# Changing a minibinder against Stage III sporulation protein AH

The target is Stage III sporulation protein AH.

Target sequence: MYKVKVNPKNLIYKQLIDLAFNYCDTFHLVIRKDMGKIRHLKKMLLKIKPSLIELREESEWASTILDDETAYVYYYNTQDATTQDFIKNNVDSLYSWEQPELPEDLSFFKNGEVWLATSSHENECYIFPTNQNEIDNLQNINGLELEKEEE

Starting binder: MKAHPFNFRPKGKRPSLLIAFYPDEEKGGTYFKLKSRETGEILEAFVPEILSKKEAKKVLKELARAFAKYLEEKR

The two are predicted to dock like this:
């Protein structure tokens, strides 16, 4: 497991998203019910509705466990280049996916397992590479600050 | 099974916790570590059984609720 030390921004962010879309099959965005108005967030997500797999009301997701509450968790496939461009171009950093301005906690899955998990309000991200090629390509992103964590 | 860090959000506006469990097949048990993001206080526990991922997460949630309550009462 690798911890991201500094918020990936601009080109670093875009390169990270390209790797995630290449290696993963699913991503999610989350809308918390307790962080103000959500209508504008749901409206924005219509732009990527063609990639929507499932909307679930859950108390836990990639990075987070809620106590006695649920959130709207939107799961999307990573197959569509227009969706990839939307994720790359609507923000300038990974942790910009944060309410109230945007949906929360952009996270990626490979074969049902978490590959990248964010907690945007906490400025935290963990990456779970599945092979050495993924590790090497992550480390080749100039300016992406990774720390290997004990598993 | 691998270590899984989570952000635990207690009910209401209480501070969040960093929580995780760590299986240890050599010791035949499961470690739990919970940290207050606000105070840095740590709760650690060991269950002398190898729990499934589902069982370990259930225990972790129960510990997180209790720790959050303790931290709130201490404030």
């Amino acid at each position: 497991m690798y911890k991201v030390k500094v918020n990936p921004k601009n080109l670093i962010y875009k390169q990270l998203i390209d790797l995630a879309f290449n290696y993963c099959d699913t991503f999610h965005l989350v809308i918390r019910k307790d962080m103000g108005k959500i209508r504008h967030l749901k409206k924005m997500l219509l732009k990527i509705k063609p990639s929507l797999i499932e909307l679930r009301e859950e108390s836990e997701w990639a990075s987070t466990i809620l106590d006695d509450e649920t959130a709207y968790v939107y799961y999307y496939n990573t197959q569509d280049a227009t969706t990839q461009d939307f994720i790359k171009n609507n923000v300038d950093s990974l942790y910009s996916w944060e309410q109230p301005e945007l949906p929360e906690d952009l996270s990626f899955f490979k074969n049902g397992e978490v590959w990248l998990a964010t907690s945007s309000h906490e400025n935290e991200c963990y990456i779970f590479p599945t092979n050495q090629n993924e590790i090497d390509n992550l480390q080749n992103i100039n300016g992406l600050e990774l720390e290997k964590e004990e598993e | 099974m691998k270590a899984h860090p989570f952000n635990f959000r207690p009910k209401g506006k209480r501070p969040s916790l960093l929580i995780a469990f760590y299986p240890d097949e050599e010791k035949g048990g499961t470690y739990f570590k919970l940290k207050s993001r606000e105070t840095g206080e740590i709760l650690e526990a060991f269950v002398p059984e190898i729990l499934s991922k589902k069982e370990a997460k259930k225990v972790l949630k129960e510990l997180a609720r209790a720790f959050a309550k303790y931290l709130e009462e201490k404030r």

All structures and outcomes below are a structural model's predictions, plausible but unverified by experiment.

## Design 1: K2D, F8H, K61Q

Binder K2 grazes target E151, F8 rests against target I65 and D67, and K61 contacts target I65 and salt-bridges E60. The binder takes K2D, F8H and K61Q, and a large predicted impairment of binding follows.

No reliable pose emerges, though weaker packing around target I65 could contribute. Changes carry forward only when a design beats the current lead, so the starting binder stays.

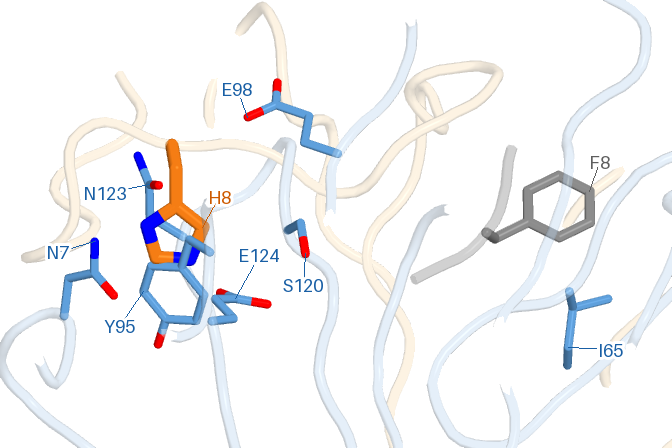
F8H laid onto the earlier pose near target I65, with the old side chain gray, the new one orange and target residues blue. Here and below, any dashes link polar atoms that lie close in one sampled model; the text follows the consensus of the predictions, so the two can differ.

## Design 2: R9Y, A20M

Binder R9 pairs its backbone with target I65 and D67 and touches L66, but sits near the likewise positive target R32. Binder A20 has no lasting contact. Placed in the current lead, R9Y and A20M leave predicted binding about where it was.

Y9 keeps the pairing, adds packing against target T64 and hydrogen-bonds to E122. Binder R14 loses its salt bridge to target D67, perhaps offsetting those gains.

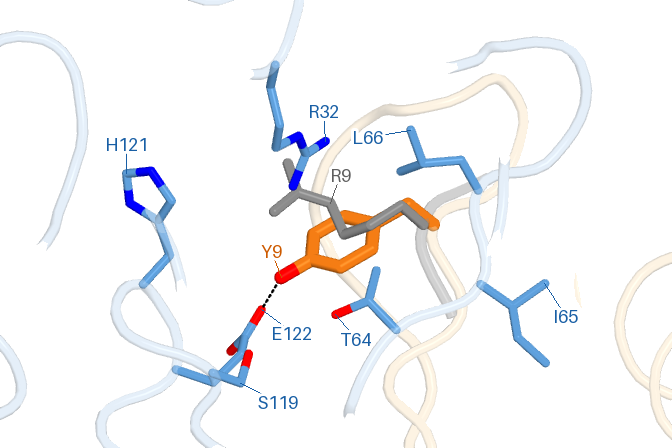
R9Y beside target R32, T64, L66 and E122.

## Design 3: F6E, L18I, K61Q

Binder F6 and K61 lean on target I65, K61 also pairs with target E60, and L18 brushes target E124 and Y126. Against the current lead, this variant loses heavily on predicted affinity.

Its placement is uncertain. As in design 1, K61Q accompanies the loss of a phenylalanine, suggesting that covering target I65 matters.

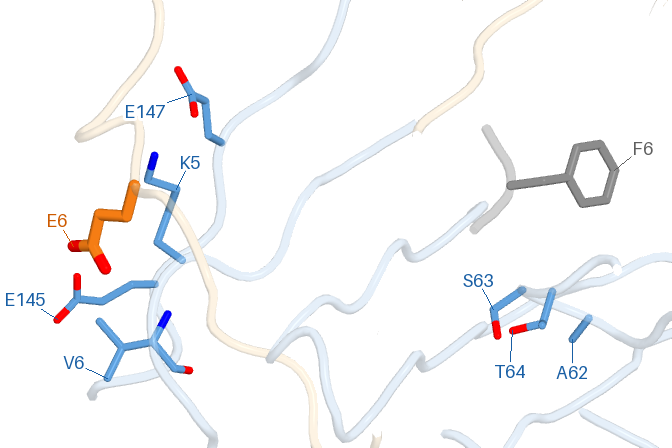
F6E laid onto the earlier pose near target A62, S63 and T64.

## Design 4: K2R, P5I, R9Y

Binder K2 skims target E151, P5 touches target M1 and Y126, and R9 lies near target R32. The binder takes K2R, P5I and R9Y, and predicted binding is enhanced. This becomes the current lead.

R2 salt-bridges target E113, hydrogen-bonds to the V114 backbone and contacts F128. I5 keeps proline's partners, and Y9 again removes a like-charge pairing. R9Y brought no net gain alongside A20M, so arginine's longer reach at position 2 is a plausible, though not isolated, contributor.

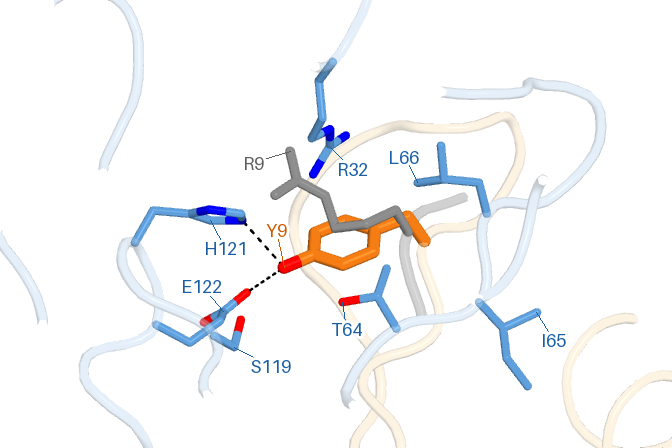
R9Y among target R32, T64, L66 and E122.

## Design 5: I5R, L18M, R37F, R65Y

Binder I5 contacts target M1 and Y126, and L18 grazes target E124 and Y126. Binder R37 salt-bridges target E122 and E124, as R65 does target D67. In the current lead, these changes shift modelled binding sharply for the worse.

R5 hydrogen-bonds to target Y126 but leaves M1, M18 has no steady partner, F37 only skims target E124, and Y65 hydrogen-bonds to target D67. Losing charge pairs on this acidic surface probably hurts.

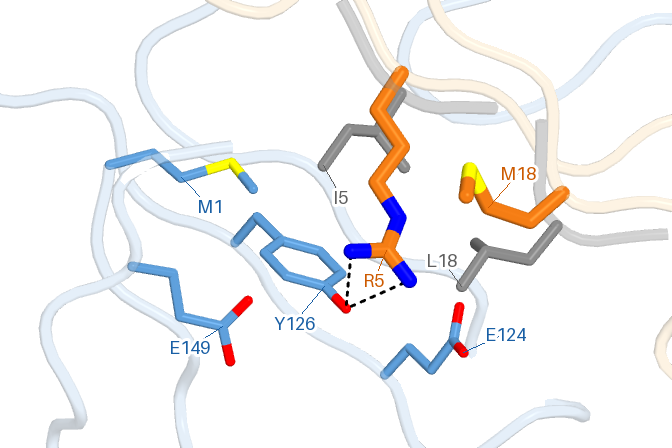
I5R and L18M near target M1, E124 and Y126.

## Design 6: A3R, N7D, R65L

Binder A3 touches target M1, and R65 pairs with target D67. On the binder's first strand, N7 hydrogen-bonds to target S119 and E124. This variant loses to the current lead on predicted affinity.

R3 reaches the target's E150 backbone, but D7 puts negative charge beside target E124, and L65 meets target D67 without a salt bridge. Poorer charge matching is the likely cost.

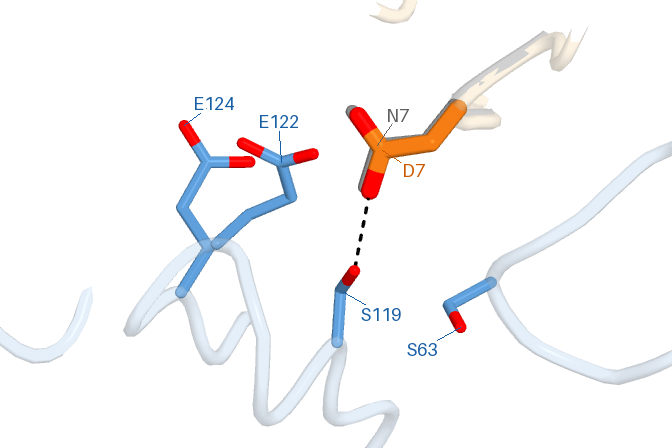
N7D beside target S119, E122 and E124.

## Design 7: A3P, N7R

Binder A3 lies against target M1, while N7 bonds to target S119 and E124. The binder receives A3P and N7R, and computed binding is impaired.

P3 keeps its contact. R7 salt-bridges target E124 but loses S119, and binder R37 gives up its own bridge to E124. The new charge may simply displace an existing partner.

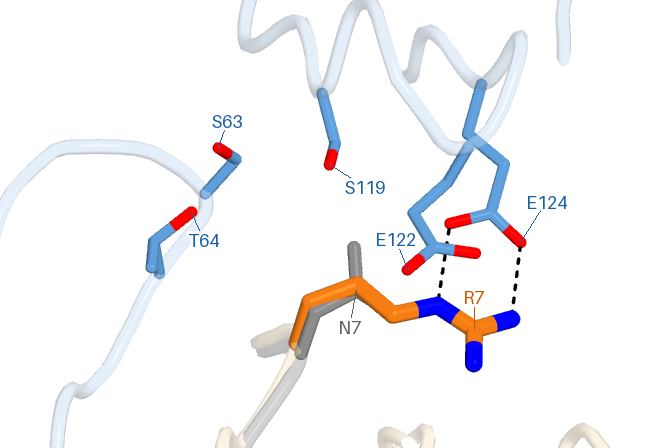
N7R near target S119, E122 and E124.

## Design 8: F8I, K11Q, Y22W, R37M

Binder F8 covers target I65 and D67, K11 brushes target D67 and E69, Y22 contacts target E151, and R37 bridges target E122 and E124. Introduced into the current lead, these changes greatly weaken predicted binding.

There is no dependable pose to interpret. Removing the F8 ring and the R37 charge are both plausible causes.

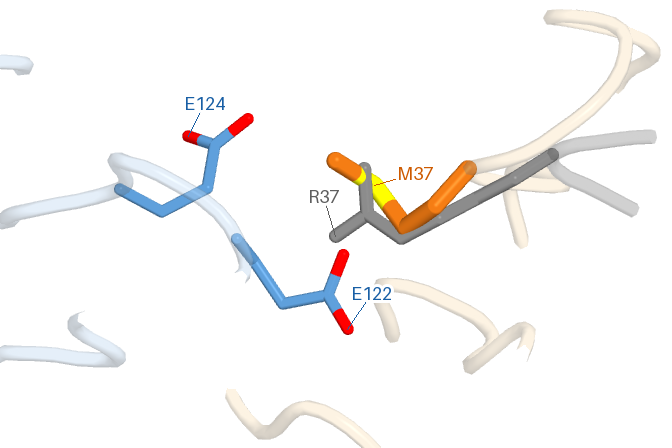
R37M with target E122 and E124.

## Design 9: R2S, F8W, Y9Q, R14A

Binder R2 pairs with target E113, F8 and Y9 line the target's T64 to D67 stretch, and R14 grazes target H121. Against the current lead, this variant loses on expected affinity.

W8 keeps the same partners. S2 loses the salt bridge, while Q9 retains backbone pairing but releases target T64 and E122. The smaller side chains at 2 and 9 probably hold less of the surface.

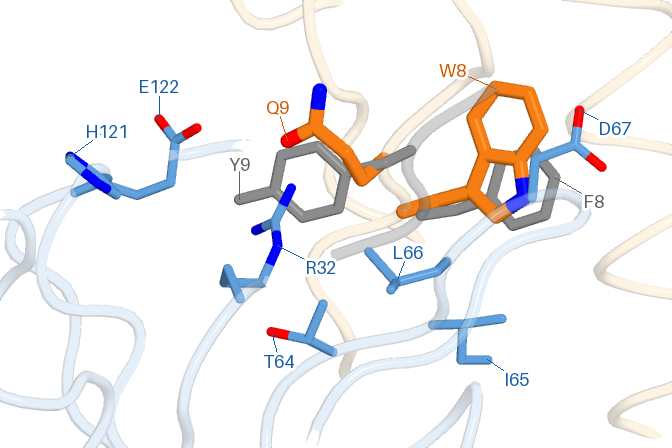
Y9Q and F8W along target T64, I65, L66 and D67.

## Design 10: P10K, R37K

In the binder's loops, P10 scarcely reaches target D67, and R37 bridges target E122 and E124. Both become lysine, and enhanced binding is predicted. This is now the current lead.

K10 forms a salt bridge with target D67, and K37 preserves arginine's charge pairing. The added attraction may outweigh lost hydrogen bonds, including those from binder Y9 and S16 to target E122, though neither change is tested alone.

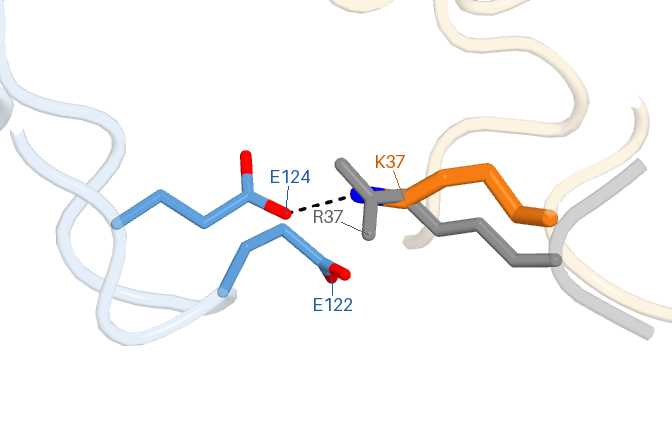
R37K facing target E122 and E124.

## Design 11: I5V, N7E, P15K, K57L

Binder I5 touches target M1 and Y126, and N7 pairs its backbone with target S63 and I65. Binder P15 contacts target E122, and K57 bridges target E60. Placed in the current lead, these changes shift predicted binding very unfavorably.

The strand slips by two residues: V5 takes over position 7's backbone partners, while E7 takes position 9's and salt-bridges target R32. K15 and L57 make little or no contact. The new register apparently cannot repay what it disrupts.

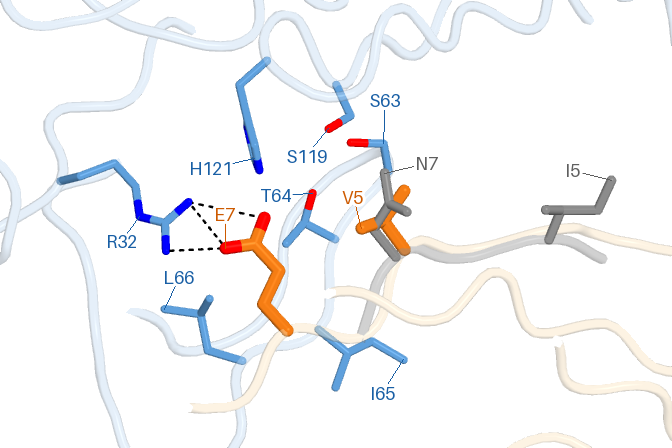
N7E and I5V near target R32, S63 and I65, with the old binder laid onto the new pose.

## Design 12: R2M, R65E

Binder R2 engages target E113, V114 and F128, while R65 reaches from the helix to pair with target D67. This variant falls far behind the current lead on predicted affinity.

M2 only brushes target E113 and F128, and E65 sets one acid beside another, target D67. Lost attraction and new repulsion likely act together.

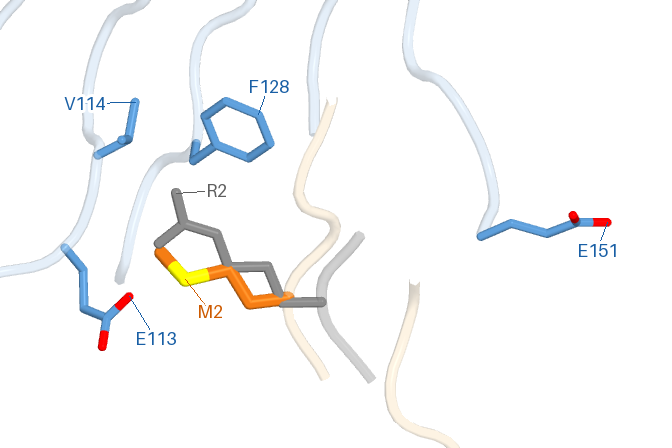
R2M near target E113, V114 and F128.

## Design 13: A3N, N7Q, R65A

Binder A3 skims target F128 and E151, N7 bonds to target S119 and E124, and R65 bridges target D67. The binder takes A3N, N7Q and R65A, and severe impairment of binding is predicted.

The complex cannot be modelled with confidence. Glutamine may be too long for asparagine's site, and alanine cannot supply a salt bridge.

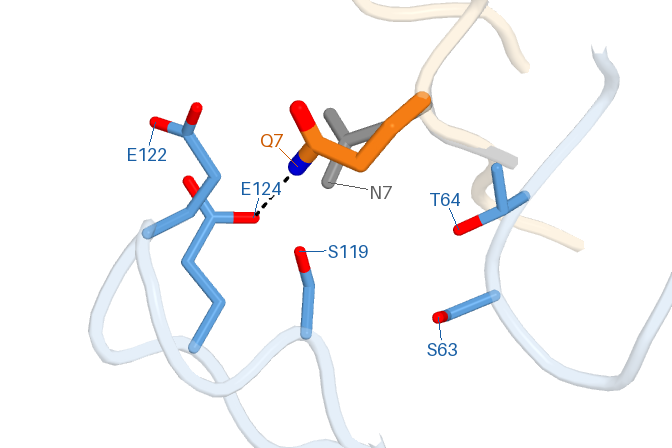
N7Q with target S63, S119 and E124.

## Design 14: N7W, K10Y, K13R

Binder N7 hydrogen-bonds to target S119 and E124, K10 pairs with target D67, and K13 grazes target D34 and M35. In the current lead, these changes shift computed binding unfavorably.

W7 lies against target S119, E122 and E124, Y10 against target D67, and R13 against target M35. Packing seems a poor substitute for hydrogen bonds and charge pairing on this polar patch.

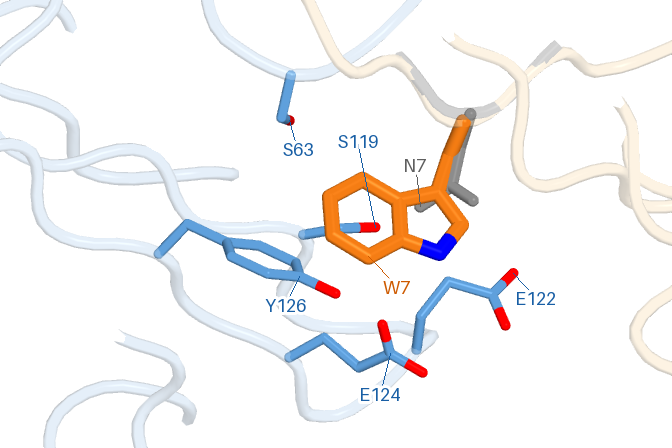
N7W beside target S119, E122 and E124.

## Design 15: R2F, K13M, K57S, K61L

Binder R2 bridges target E113, K13 brushes target D34 and M35, and the helix lysines K57 and K61 bridge target E60. Against the current lead, this variant loses on modelled affinity.

F2 and M13 find no steady partners, S57 hydrogen-bonds to target E60, and L61 hardly reaches target I65. Every change removes positive charge, probably weakening attraction to the target's acids.

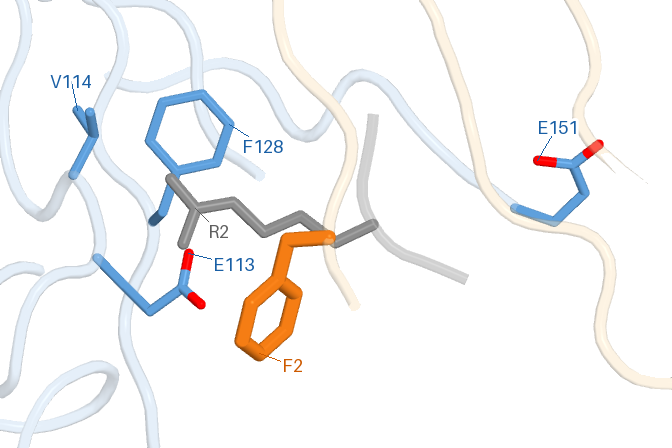
R2F near target E113, V114 and F128.

## Design 16: F6R, F8W, K53H

Binder F6 spans target S63, T64 and I65, F8 covers target I65 and D67, and K53 bridges target E113. The binder receives these changes, and predicted binding is greatly impaired.

R6 gains a salt bridge to target E60, H53 hydrogen-bonds to it, and W8 keeps its partners. However, binder positions 10, 53 and 61 lose their salt bridges. The larger strand residues may crowd out useful neighbors.

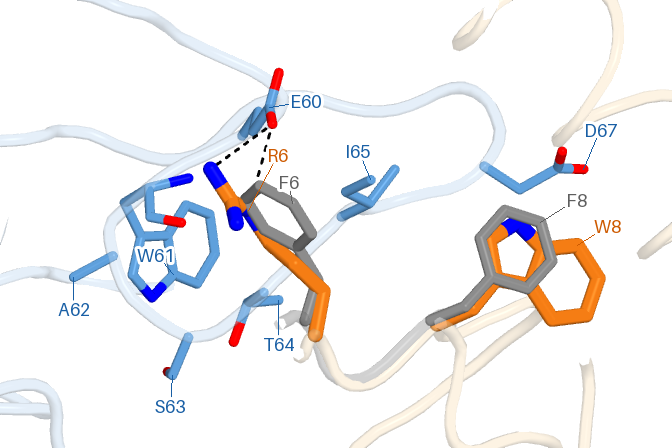
F6R and F8W beside target E60, I65 and D67.

## Design 17: A3I, H4Y, P23T, K69E

Binder A3 grazes target F128 and E151, H4 grazes target E113, and P23 and K69 make no lasting contact. Added to the current lead, these changes shift predicted binding favorably, and all are carried forward.

I3 nestles against target M1 and E151, while Y4 rests on target E113 and hydrogen-bonds to it. T23 and E69 still lack steady partners, so the fuller contact at positions 3 and 4 is the likelier explanation.

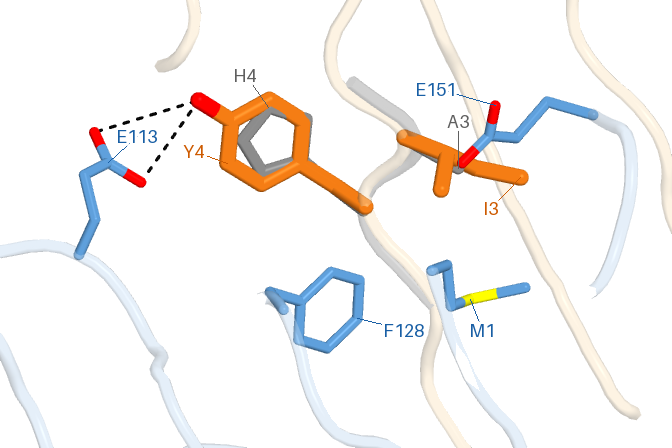
A3I and H4Y with target M1, E113 and E151.

## Design 18: Y4K, N7V, F8Y, K10S

Binder Y4 bonds to target E113, and N7 to target S119 and E124. Binder F8 covers target I65 and D67, and K10 bridges the latter. This variant loses to the current lead by a wide margin on predicted affinity.

K4 salt-bridges target E113 and Y8 hydrogen-bonds to target D67. Yet V7 cannot make side-chain hydrogen bonds, and S10 scarcely reaches D67. Those losses probably dominate.

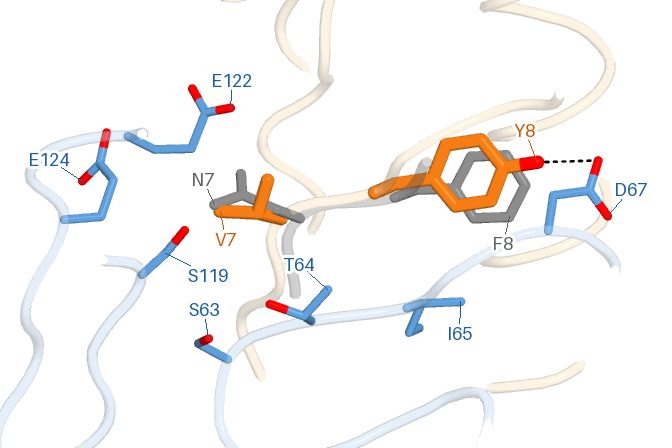
N7V and F8Y near target I65, D67, S119 and E124.

## The final design

Design 17 is the best overall, with predicted binding far better than the starting binder's. It carries K2R, A3I, H4Y, P5I, R9Y, P10K, P23T, R37K and K69E.

Final binder: MRIYIFNFYKKGKRPSLLIAFYTDEEKGGTYFKLKSKETGEILEAFVPEILSKKEAKKVLKELARAFAEYLEEKR

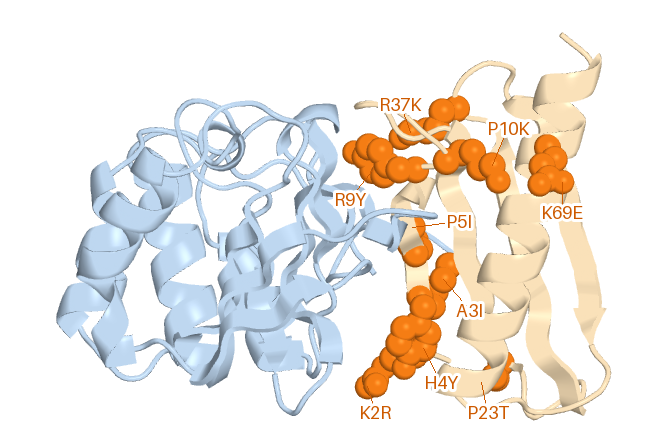
The final complex, with the target pale blue, the binder pale orange and side chains that differ from the start as orange spheres.

## What this target wants from a binder

The predictions favor a binder strand whose positions 7 and 9 pair backbone to backbone with target S63, I65 and D67. Asparagine suits position 7, where its short, neutral amide reaches target S119 and E124. Binder F6, F8 and Y9 provide aromatic packing along the target strand, while I3 and I5 cover target M1 and Y4 meets target E113.

Around that strand, they favor positive side chains facing the target's acids: binder R2 and K53 for E113, K10 and R65 for D67, K37 for E122 and E124, and K57 and K61 for E60.

They disfavor placing acids beside those acids, trading salt bridges for hydrophobic bulk, and adding contacts that displace existing ones. Every design replacing binder F6, N7, F8 or R65 is predicted to bind worse. Those changes always come with others, so individual blame is uncertain, but keeping these residues is the best-supported choice.